# Reading a nanobody interface with odorant binding protein 33

The starting design is a 119-residue nanobody that sits against a mostly helical patch of odorant binding protein 33 from Cylas formicarius, using all three CDRs and a little framework.

Target: MKTTILVCTVLLGYVVAAPQYTAEYFKVHQECQADSKYLISDMTVFQELEYEKKKPSEVKIPSNFNDHMFCMYNKLGIVDDKGKINESVAVDKLKSFFEKPSSSATIVAECSASASASTGAAAVSGAFYFCLLESFA

Starting binder: QVQLQESGGGLVQAGGSLRLSCAASGFTSGILATGWYRQAPGKEREFVAAISKGGDTDYADSVKGRFTISRDNAKNTVYLQMNSLKPEDTAVYYCAALEAPDDDLSNYWGQGTQVTVSS

Structure prediction before any mutation:
């Protein structure tokens, strides 16, 4: 069955806005996918969460999802090896993902506070992702 | 599925210019970003430049100011304009693309094109 989800373009009328990857995010994604520890072999998880806007409870989340997000956020400078979140870097690297980019600092601060309750850098990274996801375009 | 074909490589003297092309065919509407990587003999593949669907770009420090990535959506082609070429730019250049999932995913690579910069 063909997916009818449209990536956001201004030319298609009823297009639902979607998060916009940056060139740097693409670079880091390729690096993380090259390492089998971090590889997400079934990328439908991102399609369902980010484009179809399914609740995480409705999506089959790979067991290494937190590790993948840690690889991404660590290479972007957002989460260090101890699980500390750099909020100003997160705003800078992720603002294009948000429906309201002008609210990025507030979104990042709120999600940083909630994710930092997790133990370990991978768990922090996954929690941060899922919190931010609620505000993605 | 997407297929990527690089072209435009060749032999050039130091200080010269080349333009590489990465032509995409197949179901290309889902491409989120396209990038260039290079691999010199005995070295690991390294990032050169990328352009997102939204048009923002990223460059390796070693090529900033000399290389420019651009895209022609009508031709489904991404270009790498390489100016002020140096012998250390000698490598096989690979195009890579990330496509949004339709049913299967999405890291596509071309076969590479050789760039040789003579001193």
């Amino acid at each position: 069955m063909k997916t009818t989800i449209l990536v956001c373009t201004v030319l298609l009328g009823y297009v639902v806005a979607a998060p916009q990857y940056t060139a740097e995010y693409f670079k880091v994604h390729q690096e993380c996918q090259a390492d089998s520890k971090y590889l997400i072999s079934d990328m439908t998880v991102f399609q369902e969460l980010e484009y179809e806007k399914k609740k995480p409870s409705e999506v089959k989340i790979p067991s290494n999802f937190n590790d993948h997000m840690f690889c991404m956020y660590n290479k972007l400078g957002i989460v260090d090896d101890k699980g500390k979140i750099n909020e100003s870097v997160a705003v800078d690297k992720l603002k294009s993902f948000f429906e309201k980019p002008s609210s990025s600092a507030t979104i990042v601060a709120e999600c940083s506070a909630s994710a930092s309750a997790s133990t370990g850098a991978a768990a922090v990274s996954g929690a941060f992702y899922f919190c931010l996801l609620e505000s993605f375009a | 599925q997407v297929q990527l074909q690089e072209s435009g490589g060749g032999l050039v003297q130091a200080g010269g210019s080349l333009r590489l092309s990465c032509a995409a065919s197949g179901f290309t509407s889902g491409i989120l970003a396209t990038g260039w990587y290079r691999q010199a003999p005995g070295k690991e593949r390294e990032f050169v430049a990328a352009i997102s669907k939204g048009g923002d770009t990223d460059y390796a420090d070693s090529v900033k100011g000399r290389f420019t990535i651009s895209r022609d959506n009508a031709k489904n082609t991404v270009y790498l304009q390489m100016n002020s070429l140096k012998p250390e730019d000698t490598a096989v250049y690979y195009c890579a693309a990330l496509e949004a999932p339709d049913d299967d995913l999405s890291n596509y690579w071309g076969q590479g094109t050789q760039v040789t910069v003579s001193s």

CDR1 rests on target Tyr21 and Phe26, CDR2 follows the stretch from target Thr22 to Lys27, and CDR3 reaches across to target Met43 and Gln47. Numbering is sequential along each chain, with no antibody scheme applied. Nothing here comes from an assay: the structures and outcomes are all computed.

## Around target Thr22 and Phe26

Round 1 combines S52F and L98V, and once they are introduced, the nanobody is predicted to become a far weaker binder. Beforehand, binder Ser52 in CDR2 lies against target Thr22, while binder Leu98 in CDR3 touches target Tyr21, Phe26 and His29. The variant has no reliable pose. Phenylalanine may crowd one site or valine underfill the other, but the pair cannot tell us which.

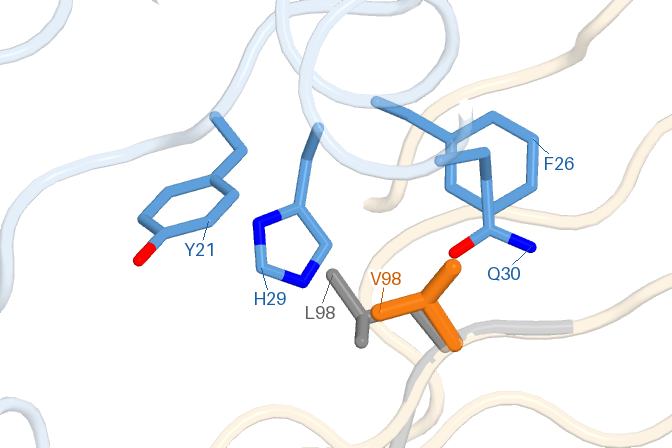
L98V overlaid on the earlier pose near target Tyr21, Phe26 and His29, with the old side chain gray, the new one orange and target residues blue. The close-ups each come from a single predicted structure, whose polar contacts are dashed; the text goes by what most predictions agree on, which may be fewer bonds.

Round 2 tries A33W, which is flagged for a large predicted affinity loss. Binder Ala33 in CDR1 meets target Phe26, and with tryptophan there the complex cannot be placed confidently. An indole probably needs much more room than this spot offers.

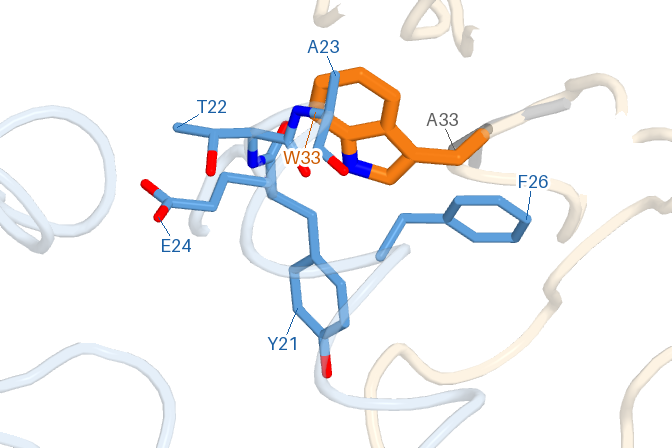
A33W overlaid on the earlier pose near target Tyr21, Ala23 and Phe26.

Round 3 pairs A33M with A97I, and the modelled variant seems a much weaker binder. Binder Ala33 contacts target Phe26, which binder Ala97 in CDR3 only grazes. No dependable arrangement emerges with both enlarged. Crowding is plausible, though neither substitution can be blamed alone.

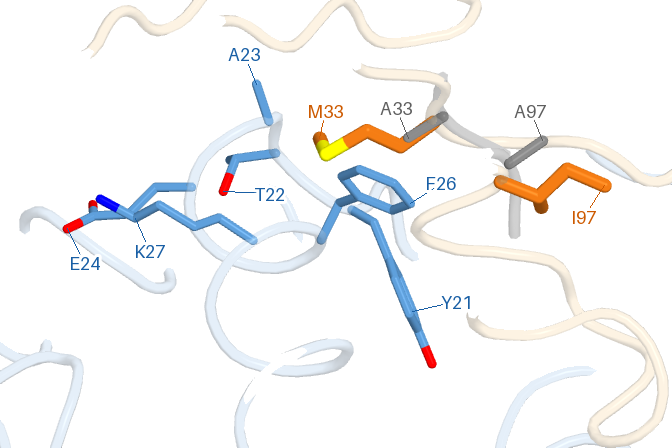
A33M and A97I overlaid on the earlier pose near target Tyr21, Phe26 and Lys27.

Round 4 makes G35K, and the variant is expected to associate far less readily than the best design so far, still the start. Binder Gly35 in CDR1 scarcely reaches target Phe26. Lysine would bring length and charge beside that aromatic ring, a likely mismatch, though its contacts remain unresolved.

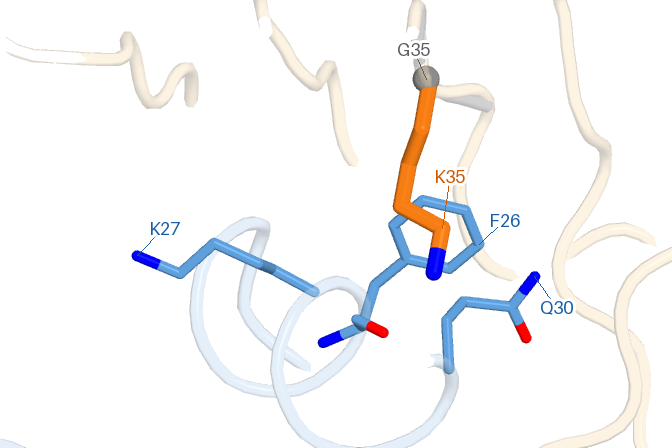
G35K overlaid on the earlier pose near target Phe26, Lys27 and Gln30.

## CDR2 and the contact with target Met43

Round 5 brings D56E and L105F, and the takeaway is that predicted binding deteriorates sharply. Binder Asp56 in CDR2 touches target Thr22 and hydrogen-bonds to the backbone of target Ala23, while binder Leu105 in CDR3 leans on target Met43. The new pose is uncertain. Glutamate could overshoot the backbone bond, or phenylalanine could fit poorly.

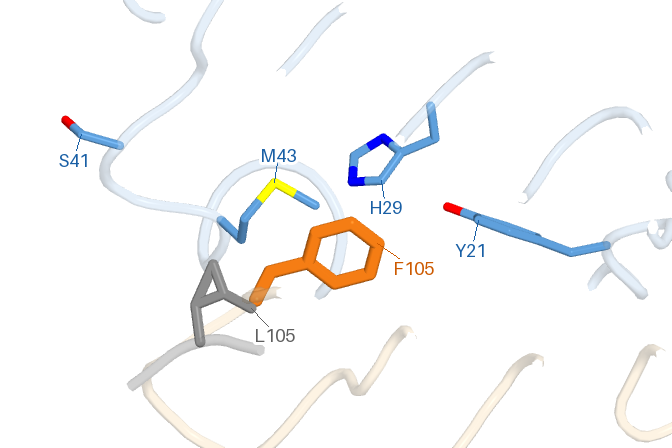
L105F overlaid on the earlier pose near target Tyr21, His29 and Met43.

If S52Y is made, as in round 6, binding is predicted to be much poorer. Serine's contact with target Thr22 gives way to a complex with no trustworthy placement. Here binder position 52 changes alone, which strengthens the inference that a ring is too large for it.

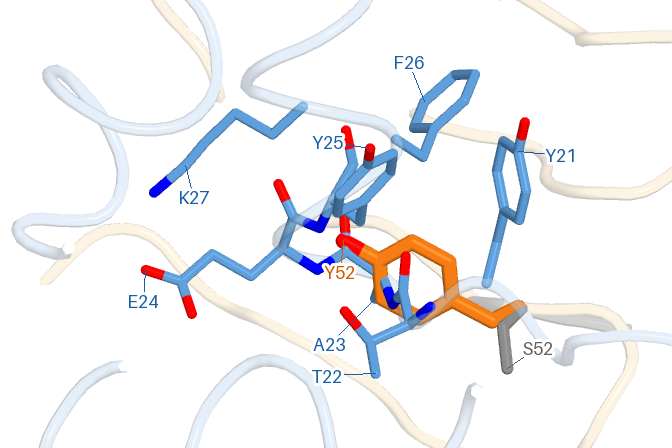
S52Y overlaid on the earlier pose near target Thr22, Ala23 and Phe26.

Once D56L goes in for round 7, the nanobody becomes a far weaker binder in the model, and its pose is unreliable. Leucine is similar in size to aspartate but has no side-chain oxygen to accept a hydrogen bond from the backbone of target Ala23. That bond probably helps locate CDR2.

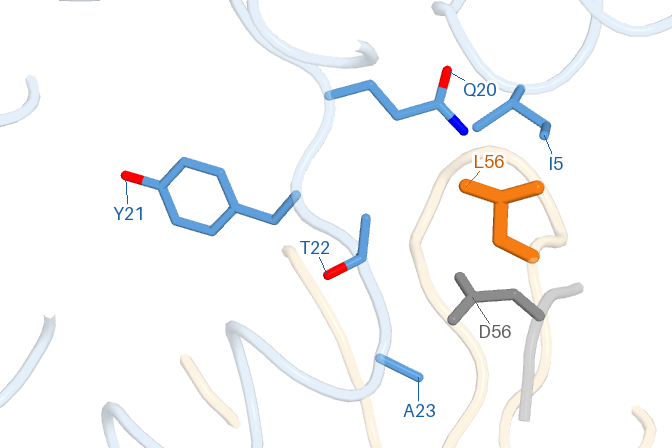
D56L with target Tyr21, Thr22 and Ala23.

Round 8 tests T57I, and the prediction flags a possible affinity loss. Binder Thr57 in CDR2 only brushes target Ala23, and the isoleucine variant has no well-defined placement. The contacts do not explain this drop.

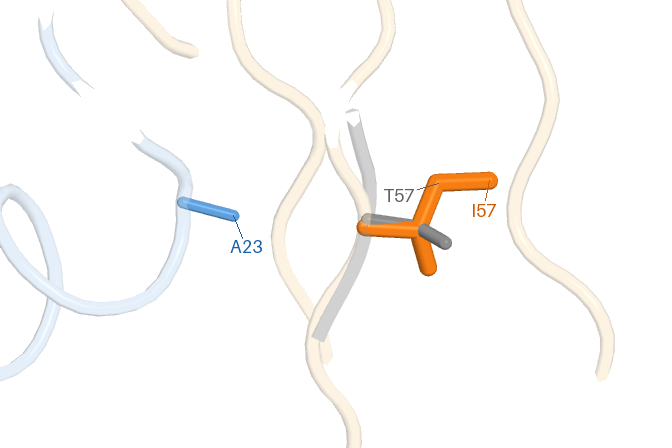
T57I with target Ala23.

Round 9's L105V variant, modelled with the target, appears to be a weaker binder. Valine keeps leucine's contact with target Met43, so the partner is unchanged. Being shorter and branched nearer the backbone, it may cover the methionine less well.

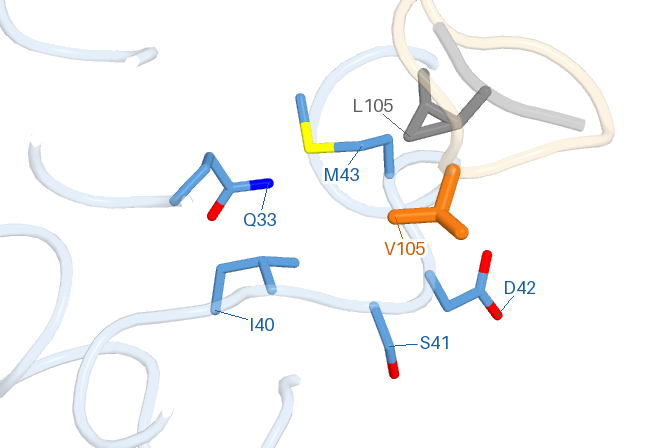
L105V with target Ser41, Asp42 and Met43.

Round 10 introduces S52L, and this variant is computed to associate much less readily than the start. No convincing pose replaces the one with binder Ser52 against target Thr22. Leucine, tyrosine and phenylalanine have now all appeared here in much poorer variants, suggesting a need for small size, a well-placed hydroxyl, or both.

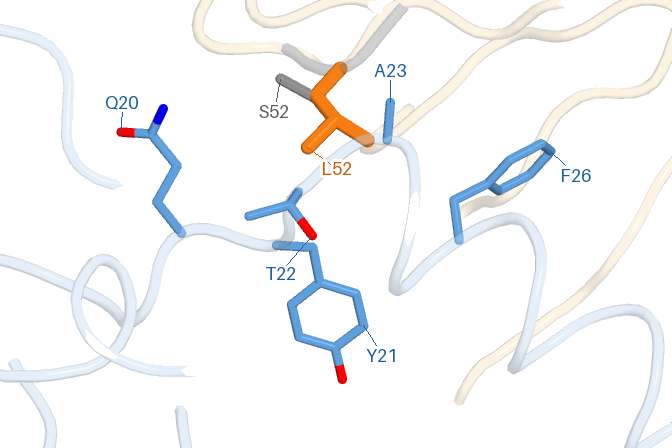
S52L overlaid on the earlier pose near target Tyr21, Thr22 and Ala23.

## CDR1 and CDR3 among the target's aromatics

For round 11's L32N, the takeaway is that predicted binding holds about steady. Binder Leu32 in CDR1 rests on target Tyr21; asparagine keeps that contact and adds a hydrogen bond to target Tyr51. The bond may only repay the cost of taking an amide out of water. The start remains the best design so far.

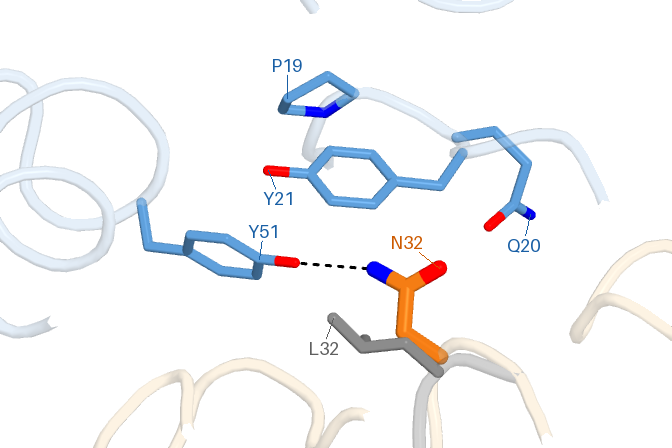
L32N with target Tyr21 and Tyr51.

If L32Q and D102R are made together, as in round 12, binding is expected to be better. Binder Gln32 trades leucine's contact with target Tyr21 for a hydrogen bond to target Tyr51. In CDR3, Asp102 hardly meets target Gln47, whereas Arg102 lies against target Tyr21, Tyr25, His29 and Phe46. It also hydrogen-bonds to target Tyr25 and, through its own backbone, to target His29.

The pose shifts too. Binder Pro101 gains target Tyr21 but loses its backbone bond to target Gln47, binder Leu98 leaves target His29, and binder Leu105 moves from target Met43 to Phe26 and Gln30. Arginine's long chain and flat tip suit aromatic surroundings, but the gain belongs to the pair, and both carry forward.

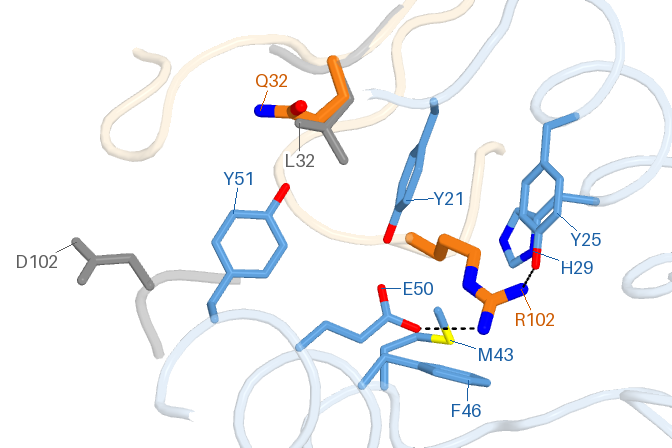
L32Q and D102R, with the old binder overlaid on the new pose, near target Tyr21, Tyr25, His29 and Tyr51.

Once round 13 adds L105Y, the design is predicted to bind more weakly than the best design so far. Binder Leu105 contacts target Phe26 and Gln30; tyrosine instead meets target Tyr21 and Met43, hydrogen-bonding to the former. As the pose moves, binder Pro101 loses target Tyr21, and binder Arg102 loses its packing and bond with target Tyr25. Those losses may outweigh the new bond, and leucine stays.

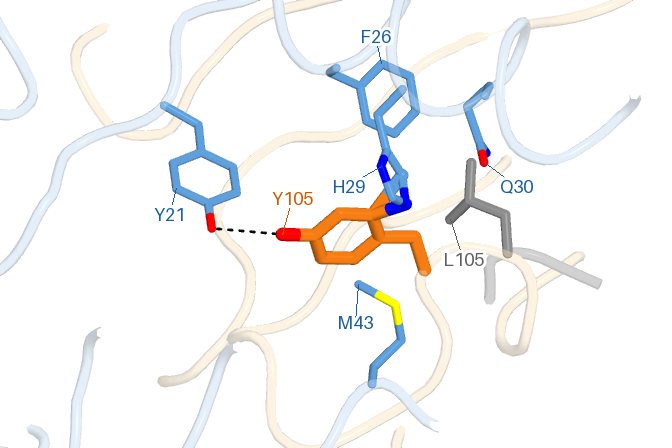
L105Y with target Tyr21, Phe26, Gln30 and Met43.

Round 14 tries G35Q, which draws a flag for a large computed affinity loss. Glycine makes only glancing contact with target Phe26, and the glutamine variant cannot be positioned reliably. Since neutral glutamine and charged lysine both fare badly, bulk is the likelier shared problem.

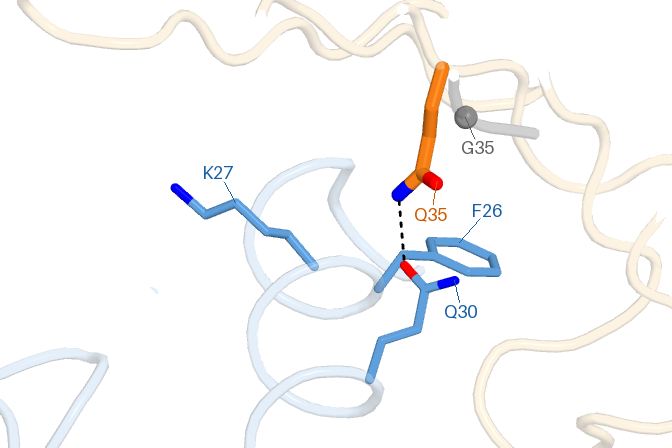
G35Q with target Phe26, Lys27 and Gln30.

Round 15's P101S variant, modelled in the complex, looks like a much stronger binder. Binder Pro101 in CDR3 sits against target Tyr21 and Tyr51, yet serine only skims target Gln47 and Tyr51, so its own contacts do not explain the gain. In the shifted pose, binder Gln32 picks up target Tyr21, and framework Tyr37 meets target Phe26. Binder Arg102 gives up target Tyr25 and its bond to target His29, forming a backbone bond to target Gln47. Removing proline's constraint plausibly lets the loop settle differently. P101S is kept.

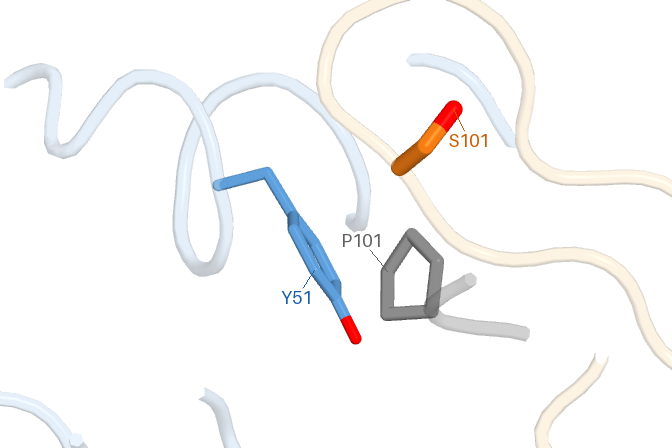
P101S, with the old binder overlaid on the new pose, near target Tyr51.

Round 16 returns to L105Y, and the variant is predicted to associate more readily than the best design so far. By now binder Leu105 lies among target Met43, Phe46, Gln47 and Tyr51. Tyrosine keeps those partners and adds packing and a hydrogen bond with target Tyr21, while the backbone of binder Ala100 bonds to target Tyr51. Unlike in round 13, the loop seems already positioned to accommodate the ring. The substitution is kept.

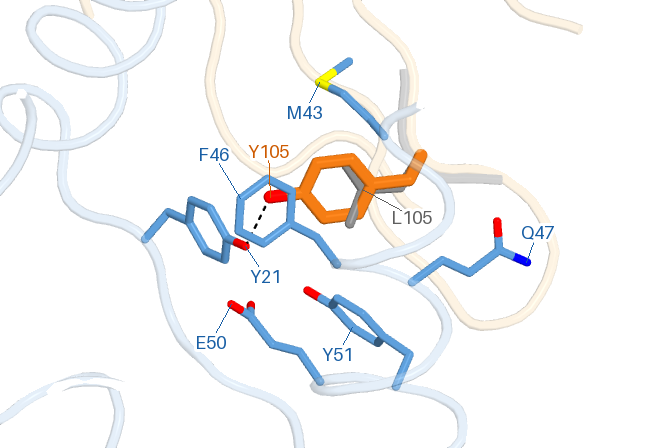
L105Y with target Tyr21, Met43, Phe46, Gln47 and Tyr51.

## The interface as a whole

The best design overall carries L32Q, P101S, D102R and L105Y. It is predicted to bind far better than the start, with a confidently modelled interface.

Final binder: QVQLQESGGGLVQAGGSLRLSCAASGFTSGIQATGWYRQAPGKEREFVAAISKGGDTDYADSVKGRFTISRDNAKNTVYLQMNSLKPEDTAVYYCAALEASRDDYSNYWGQGTQVTVSS

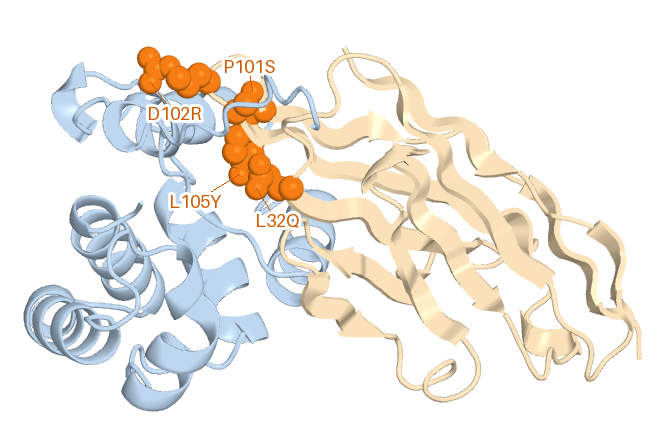
The final complex, with the target pale blue, the binder pale orange and side chains that differ from the start as orange spheres.

Near target Thr22 and Phe26, the predictions favor small binder residues: Ala33, Gly35 and Ser52. They also favor keeping binder Asp56 for its bond to the backbone of target Ala23. Binder Leu98 covers target Tyr21 and Phe26, binder Asp58 forms a salt bridge with target Lys27, and binder Asn107 bonds to target Gln30, though no round isolates these three.

Toward target Tyr21 and Tyr51, the favored binder has serine at 101, the Gln32 and Arg102 pair, and a tyrosine at 105 that both packs and hydrogen-bonds. In that arrangement, Gln32 rests on target Tyr21 and Arg102 engages target Gln47, Tyr51 and Glu52. The predictions argue against bulk at binder positions 33, 35 and 52, leucine at 56, isoleucine at 57, and either valine or tyrosine at 105 while proline still occupies 101.